User: The target is inositol monophosphatase from Sphingomonas: MSQLLHLVFGGRVKDPMGLDFVDPSNLDVVGIFPDYASAEKAWRGAAQRTVDDAEMKYVVVHLHRLMEPTL

The starting antibody Fv, numbered sequentially along each chain, is: VH: DVKLVESGGGLVKPGGSLKLSCAASGFTFSKYYMSWVRQTPEKRLEWVAIIRRDGSEKYYSDSVKGRFTISRDNAKNTLYLQMSSLKSEDTAMYYCTRVALKFGNELITLYWGQGTSVTVSS VL: DIQMTQSPASLSASVGETVTITCRASGNIDYLLAWYQQKQGKSPQLLVYNADLLRDGVPSRFSGSGSGTQYSLKINSLQPEDFGSYYCQHSDIYSSTFGGGTKLEIK

Backbone model:
Amino acid sequence: MSQLLHLVFGGRVKDPMGLDFVDPSNLDVVGIFPDYASAEKAWRGAAQRTVDDAEMKYVVVHLHRLMEPTL
Amino acid sequence: DVKLVESGGGLVKPGGSLKLSCAASGFTFSKYYMSWVRQTPEKRLEWVAIIRRDGSEKYYSDSVKGRFTISRDNAKNTLYLQMSSLKSEDTAMYYCTRVALKFGNELITLYWGQGTSVTVSS
Amino acid sequence: DIQMTQSPASLSASVGETVTITCRASGNIDYLLAWYQQKQGKSPQLLVYNADLLRDGVPSRFSGSGSGTQYSLKINSLQPEDFGSYYCQHSDIYSSTFGGGTKLEIK
């Protein structure tokens, strides 16, 4: 089985129906997790901590491919 | 402190019209999606409509689509519901609500007003 | 369209008892479910969202659970202030459906 790492991050979005971040250079990185279960727990915790802030959104992203840069 | 105060309810005949207002305070109104939910005399809760924070997009339940219009005035911190072609089944307590969208598109309804009563009767 | 079937419609219980209210969805709703409490003469108030997350200020004797099409609200050790009506809700931006409600009364 290949390793599948999960990244959880969030930030202010332009609209909560979308995922266009207001400042993509200043995001809240929650962490990287070894499986979906641990990532989901972190994601739900971050979303719950910010539930009253309309503009804060968090996501889970699969890290499909680990690469060493060339050059 | 978040505060939502509805007004404009009353008694109206079938086929009539009524406009509800909701005065919002204690938060930056223009940052939030807003919604109307109604409660029938049988105590059933029914979602009515939701409006995007800038007013550009609106979604309605099938039961009111084409008859009701949700709108907002962000300069006045006010949400509206224009009701037309009223039917007896529109009789309900109408609640103004502030919603959040945190888990995909789930509507998390954190704040409810006290409601304004609408009675549609001959 | 998702339909929500809430049971029981009414329930009598004594202070100190534990009760469970159930909602069944007509299709998989993937944790997109909330629970509300409504006391006599008041508007509904959010208790639980995303199936099992308690709103700040809600006592820990309340708990939500479930997955897929079956969801439950459990109230441990009932208190006098817990009597009233309870509603589940499935929602997304395009549609929302409430359960029919459960009236919880003092036995």

All structures and binding changes here are computational predictions, not observations.

What does VH R53H do?

Reply: It is expected to hurt badly. VH Arg53, in CDR-H2, lies against target Glu55 and forms a salt bridge with it. Histidine is shorter and mostly neutral, so it probably cannot keep that pairing, but the mutant cannot be placed reliably enough to read its contacts.

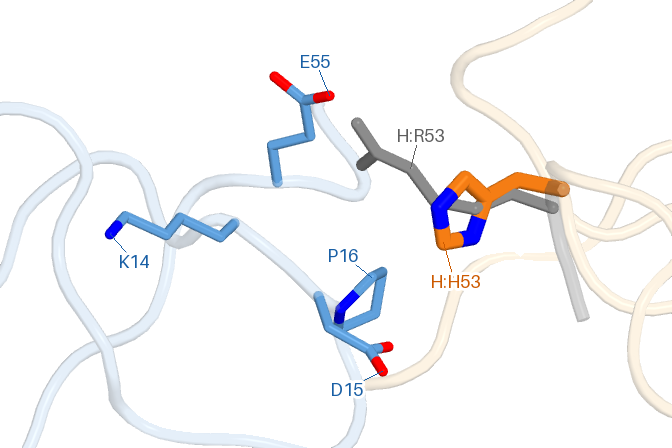
VH R53H beside target Asp15, Pro16 and Glu55, with the old side chain gray, the new one orange and target residues blue. Each close-up shows one of several predicted models, with close polar atoms joined by dashes; a bond that most other predictions lack is treated as absent in the text.

User: What if VH R53H comes with VH G104V?

Reply: The modelled interaction is again far weaker than the starting design's. In that design, VH Gly104 of CDR-H3 makes a backbone hydrogen bond to target Lys57. The double mutant has no dependable binding geometry, so valine's own effect is unclear, beyond failing to rescue VH R53H.

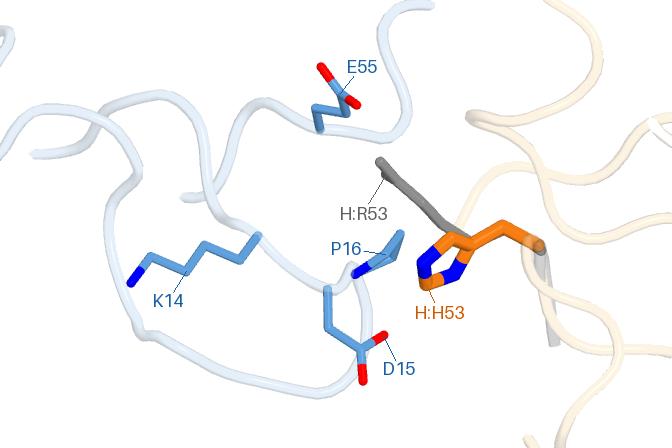
The VH R53H site of the double mutant, with target Asp15, Pro16 and Glu55.

User: How about VH L101I with VH I108N?

Reply: This pair is expected to hurt a great deal, leaving the starting design as the running best. The backbone of VH Leu101 hydrogen-bonds to target Lys57, and VH Ile108 rests on target Val51. The mutant's placement is uncertain. Branching near the backbone might disturb CDR-H3, and a polar asparagine may suit the valine poorly.

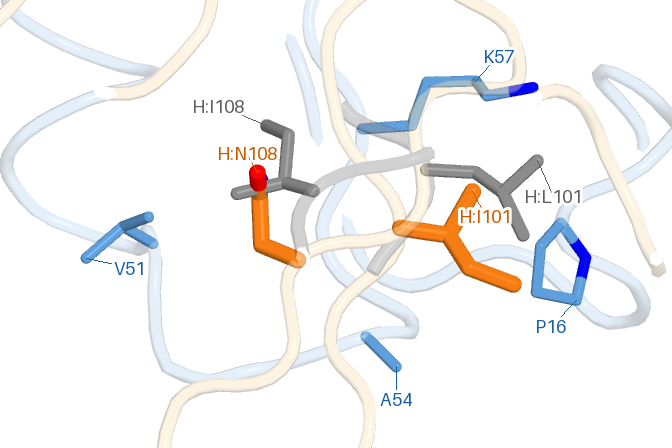
VH L101I and I108N with target Pro16, Val51, Ala54 and Lys57.

User: What happens with VH R52K, R53H and V99S together?

Reply: The modelled interaction gets stronger, and this mutant becomes the running best. VH Lys52 keeps the arginine's salt bridge to target Asp15 and adds packing against target Met17. VH His53 gives up target Glu55 to lie against target Pro16. Neither valine nor serine at VH 99 makes steady contact.

Nearby, VH Ala100 gains contact with target Ala54, and VH Leu101 with target Met17. However, VH Tyr33 loses its hydrogen bond to target Asp15 and its packing there and on Met17, while VH Asp54 comes near the like-charged Asp15. Since VH R53H alone fares so poorly, one or both companions probably allow a rearrangement that accommodates it.

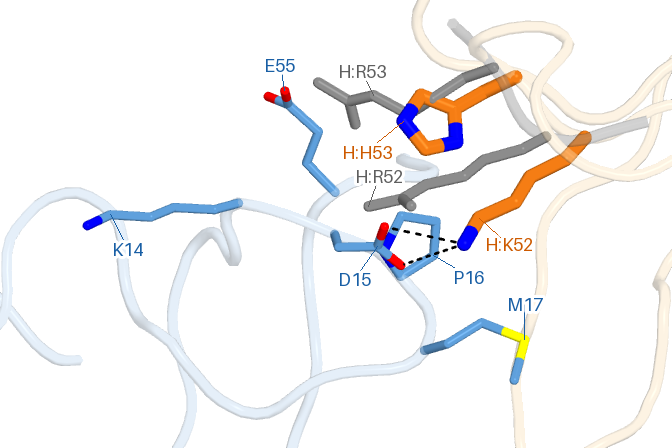
VH R52K and R53H with target Asp15, Pro16, Met17 and Glu55.

User: And VH G104V alone on that background?

Reply: It is expected to hurt, so the glycine stays. VH Gly104 only grazes target Trp43, whereas valine packs against it, and VH Lys102 gains a hydrogen bond to target Thr50. These contacts do not explain the loss. The loop may need a backbone shape that glycine adopts more easily.

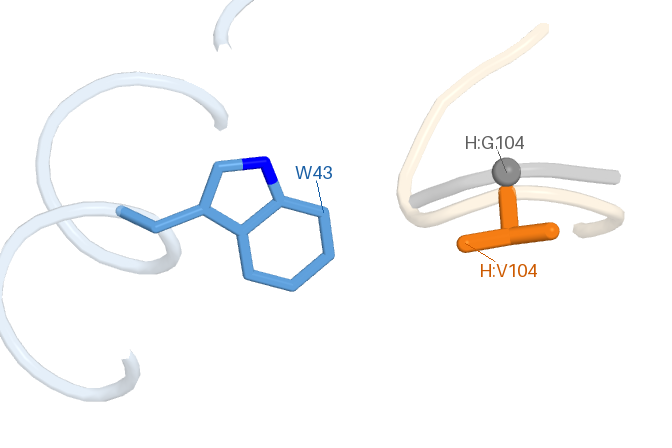
VH G104V next to target Trp43.

User: In the other chain, what do VL D30G and Y31R do?

Reply: Together they are expected to help, and both are carried forward. Neither original CDR-L1 residue touches the target consistently, nor does the new glycine. VL Arg31 sits near target Arg44, a like charge that would ordinarily repel it, so the contacts leave the gain unexplained. A change in loop shape is possible, but neither mutation can take the credit alone.

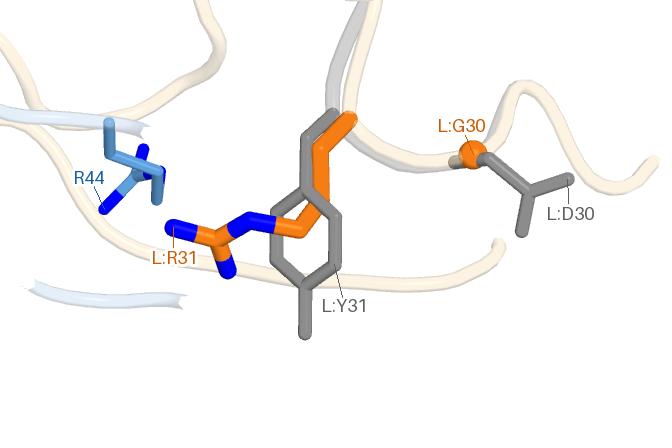
VL D30G and Y31R with target Arg44.

User: What about VH Y33F?

Reply: The modelled interaction strengthens, making this the running best. VH Tyr33, in CDR-H1, only brushes target Pro16 and Met17, while phenylalanine settles against both. VH Glu57 also gains contact with that methionine. The tyrosine's hydrogen bond to target Asp15 is already gone in this background, so removing the hydroxyl plausibly costs little and lets the ring fit the nonpolar patch more closely.

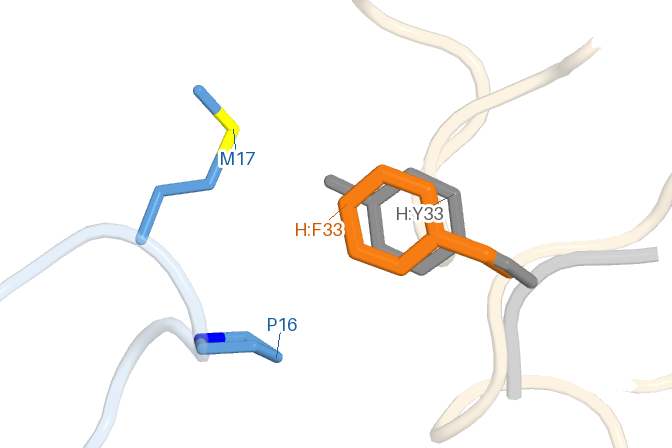
VH Y33F with target Pro16 and Met17.

User: How does a mutant with VH F33L, VH R98L and VL Y49L fare?

Reply: Its modelled interaction is weaker, and it is set aside. VH Leu33 keeps target Met17 but misses Pro16, and VH Leu98 loses the arginine's salt bridge to target Asp52. The framework residue VL Tyr49 hydrogen-bonds to target Gln48 and packs against it and target Val51, whereas leucine hardly reaches the valine.

VL Arg55 picks up a salt bridge to target Asp52, and at target Asp15 a hydrogen bond from VH His53 replaces the bridge from VH Lys52. These substitutes appear insufficient, though the blame cannot be divided among the mutations.

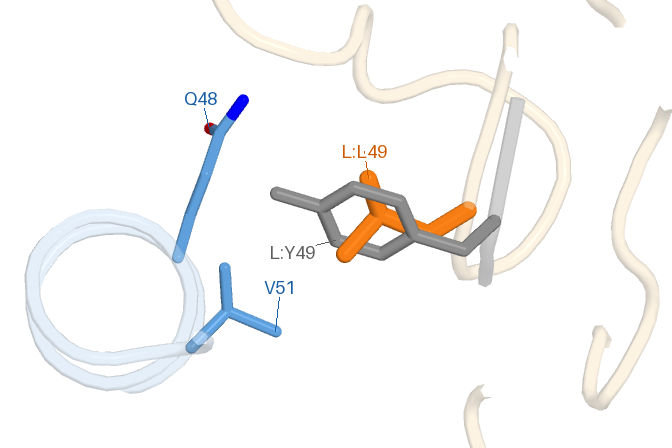
The VL Y49L site with target Gln48 and Val51.

User: What does VH L110T do?

Reply: This mutation is expected to hurt. VH Leu110 lies against target Val51 and Asp52, and the smaller, more polar threonine retains only the aspartate. Lost hydrophobic cover on the valine is a likely cause. Further away, VH Lys52 loses its salt bridge to target Asp15, although VL Arg55 gains one to target Asp52. The running best keeps leucine.

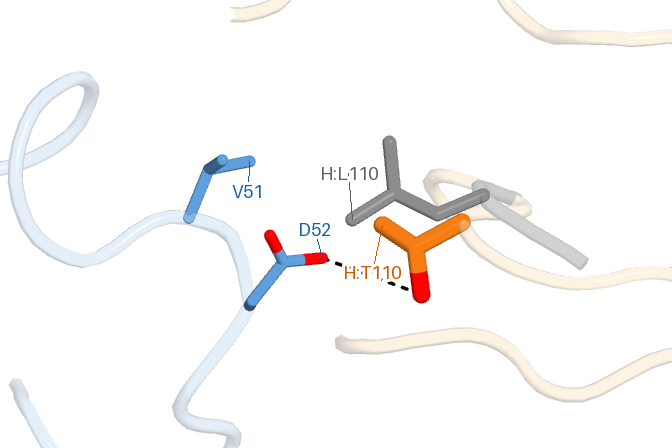
VH L110T with target Val51 and Asp52.

User: Suppose VL R31Y restores the tyrosine, alongside VL N50F?

Reply: The modelled interaction gets weaker, so neither is kept. VL Tyr31 removes the like charge near target Arg44 but makes no lasting contact. VL Asn50, in CDR-L2, hydrogen-bonds to that arginine through both backbone and side chain, and phenylalanine trades this for packing on target Trp43 and Arg44. VH Phe103 also loses contact with the arginine, and VH Tyr111 its hydrogen bond to target Asp52. Packing may be a poor substitute for polar bonds here, though VL N50F is not tested alone.

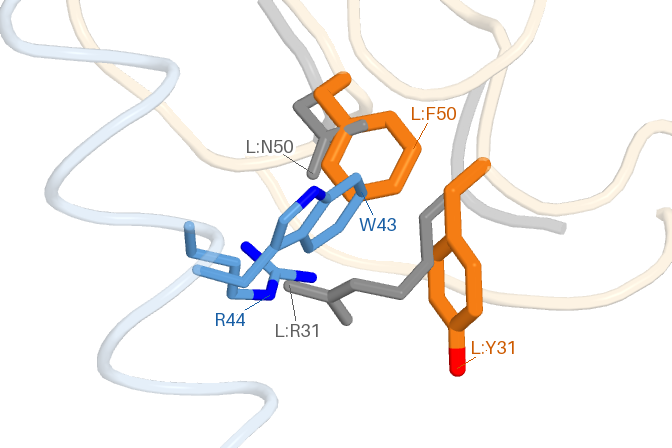
VL R31Y and N50F with target Trp43 and Arg44.

User: And VH L101F with VH F103H?

Reply: They are expected to hurt severely. In the running best, VH Leu101 contacts target Pro16 and Met17, while VH Phe103 lies on the target helix at Trp43, Arg44 and Ala47. No trustworthy bound arrangement emerges for the mutant. Crowding at VH 101 or a more polar ring at VH 103 could be responsible.

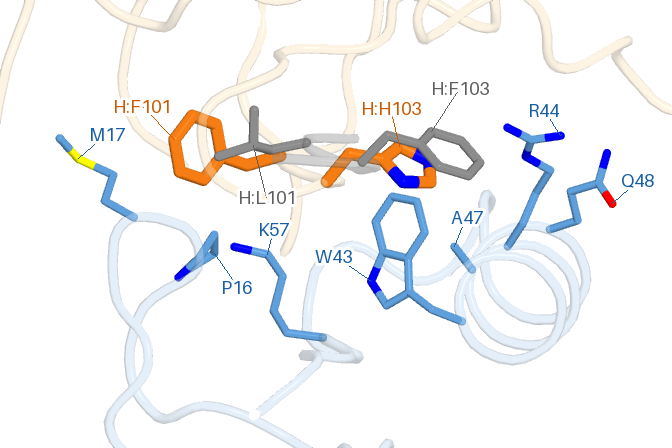
VH L101F and F103H with target Pro16, Met17, Trp43, Arg44 and Ala47.

User: What about VH E57K with VL R31K?

Reply: Predicted binding is about the same, and the running best stands. VH Lys57 touches target Met17 as the glutamate does, suggesting that this contact depends little on charge. VL Lys31, like the arginine, leaves a positive charge near target Arg44.

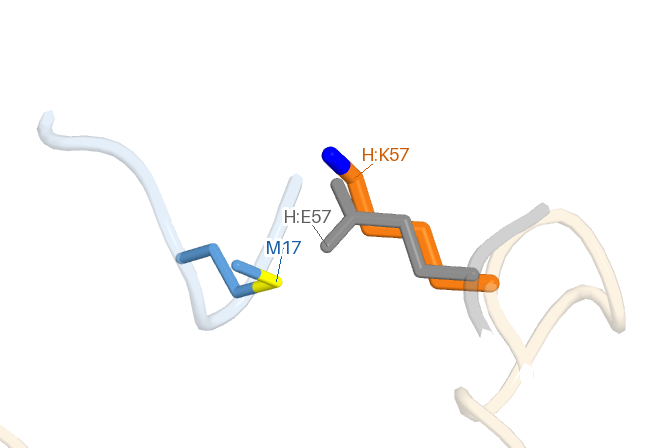
The VH E57K site with target Met17.

User: What is the effect of VH A100V?

Reply: The modelled interaction is essentially unchanged, so alanine stays. Valine keeps the contact with target Ala54 and also reaches target Val51. However, VH Ile108 comes off Val51, VH Leu101 leaves target Pro16, and VL Tyr49 loses its hydrogen bond to target Gln48. The extra bulk seems merely to redistribute contacts.

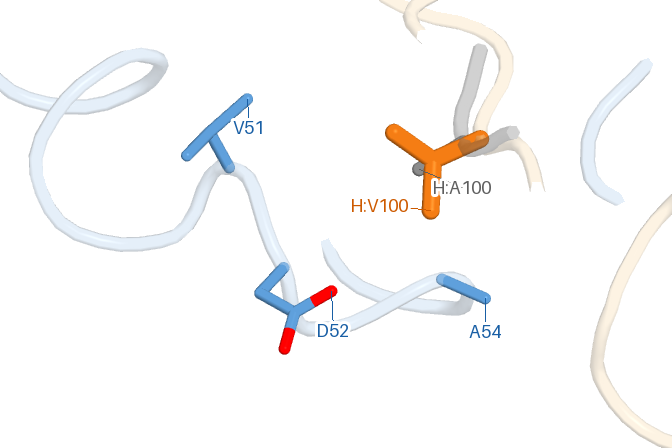
VH A100V with target Val51, Asp52 and Ala54.

User: How does VH F103G fare?

Reply: It is expected to hurt and is not adopted. The phenyl ring spans target Trp43, Arg44 and Ala47, while glycine scarcely meets the tryptophan. VH Leu101 gains a backbone hydrogen bond to target Lys57 but leaves target Pro16, and VH Leu110 leaves target Val51. The ring probably both covers the helix and helps position the rest of CDR-H3.

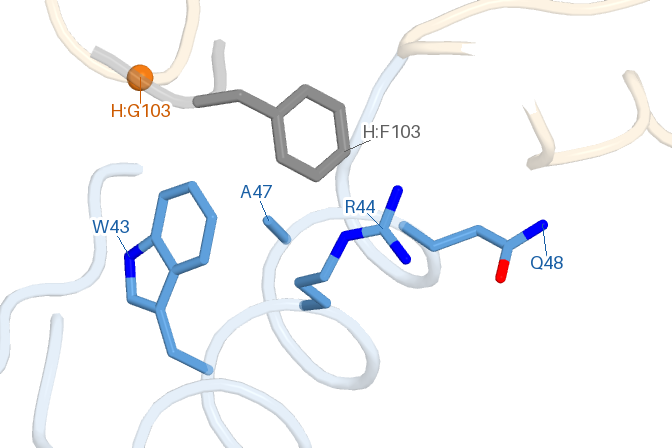
VH F103G with target Trp43, Arg44, Ala47 and Gln48.

User: And VH H53N?

Reply: No appreciable change in binding is predicted, and histidine remains. Asparagine rests against target Pro16 just as histidine does, though VH Leu101 loses its own contact with the proline. In this background, VH 53 apparently does not need a ring.

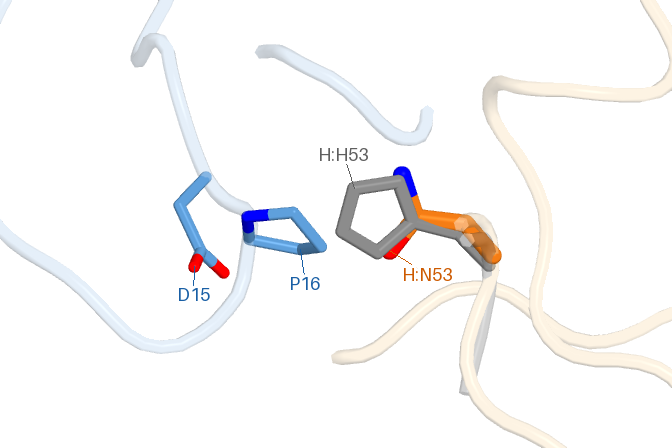
VH H53N with target Asp15 and Pro16.

User: What do VH Y111K and VL L53S do together?

Reply: They weaken the modelled interaction. VH Tyr111 hydrogen-bonds to target Asp52, whereas lysine finds no stable partner despite its complementary charge. VL Leu53 lies along target Arg44 and Gln48, and serine reaches only the glutamine. VL Arg55 gains a salt bridge to target Asp52, but VH Leu101, Ile108 and Leu110 each lose some packing. Either mutation could account for the decline.

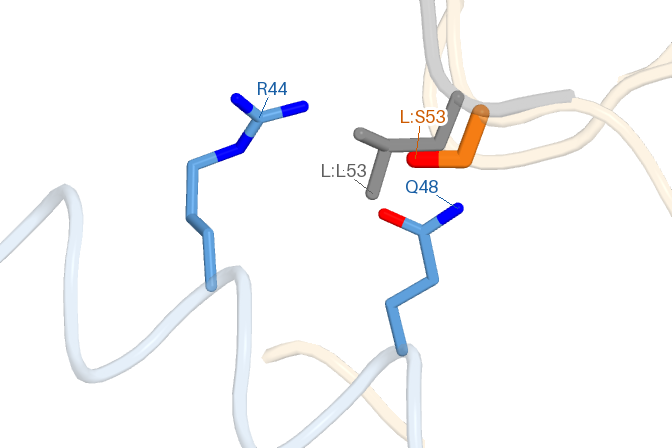
The VL L53S site with target Arg44 and Gln48.

User: Which design is best overall?

Reply: It carries VH Y33F, R52K, R53H and V99S with VL D30G and Y31R. Its interface is confidently modelled, and its predicted interaction is far stronger than the starting design's.

Its sequence is: VH: DVKLVESGGGLVKPGGSLKLSCAASGFTFSKYFMSWVRQTPEKRLEWVAIIKHDGSEKYYSDSVKGRFTISRDNAKNTLYLQMSSLKSEDTAMYYCTRSALKFGNELITLYWGQGTSVTVSS VL: DIQMTQSPASLSASVGETVTITCRASGNIGRLLAWYQQKQGKSPQLLVYNADLLRDGVPSRFSGSGSGTQYSLKINSLQPEDFGSYYCQHSDIYSSTFGGGTKLEIK

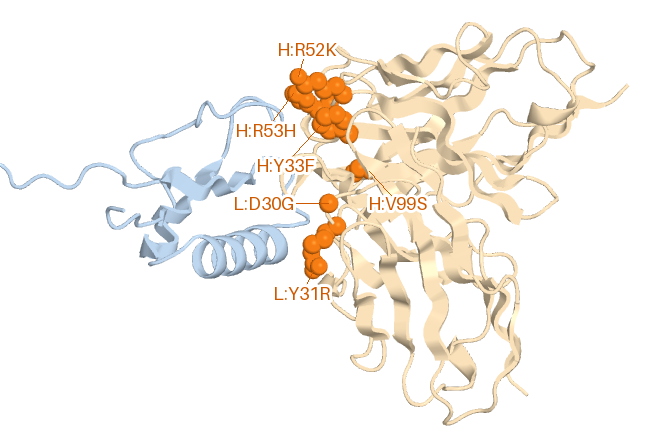
The whole final complex, with the target pale blue, the binder pale orange and side chains that differ from the start as orange spheres.

User: What does this target want from a binder?

Reply: The predictions favor well-fitted hydrophobic side chains on three patches. Target Pro16 and Met17 take VH Phe33 and Leu101, the helix at target Trp43, Arg44 and Ala47 takes VH Phe103, and target Val51 takes VH Ile108, VH Leu110 and VL Tyr49. Single mutations support phenylalanine at VH 33 and 103, leucine at VH 110 and glycine at VH 104.

Around these patches, the favored design supplies polar partners: VH Lys52 for target Asp15, VH Lys31 for target Glu55, VH Arg98 and Tyr111 for target Asp52, and VL Asn50 and VL Asp52 for target Arg44. VH Lys102 hydrogen-bonds to the target backbone at Thr50, Asp53 and Met56. These preferences are less certain, resting on modelled contacts or combined mutations.

The predictions argue against shrinking the hydrophobic anchors, putting valine at VH 104, or introducing VH R53H alone into the starting design. In the final background they tolerate asparagine at VH 53, valine at VH 100, and lysines at VH 57 and VL 31 together, so a position's needs are best judged alongside its neighbors.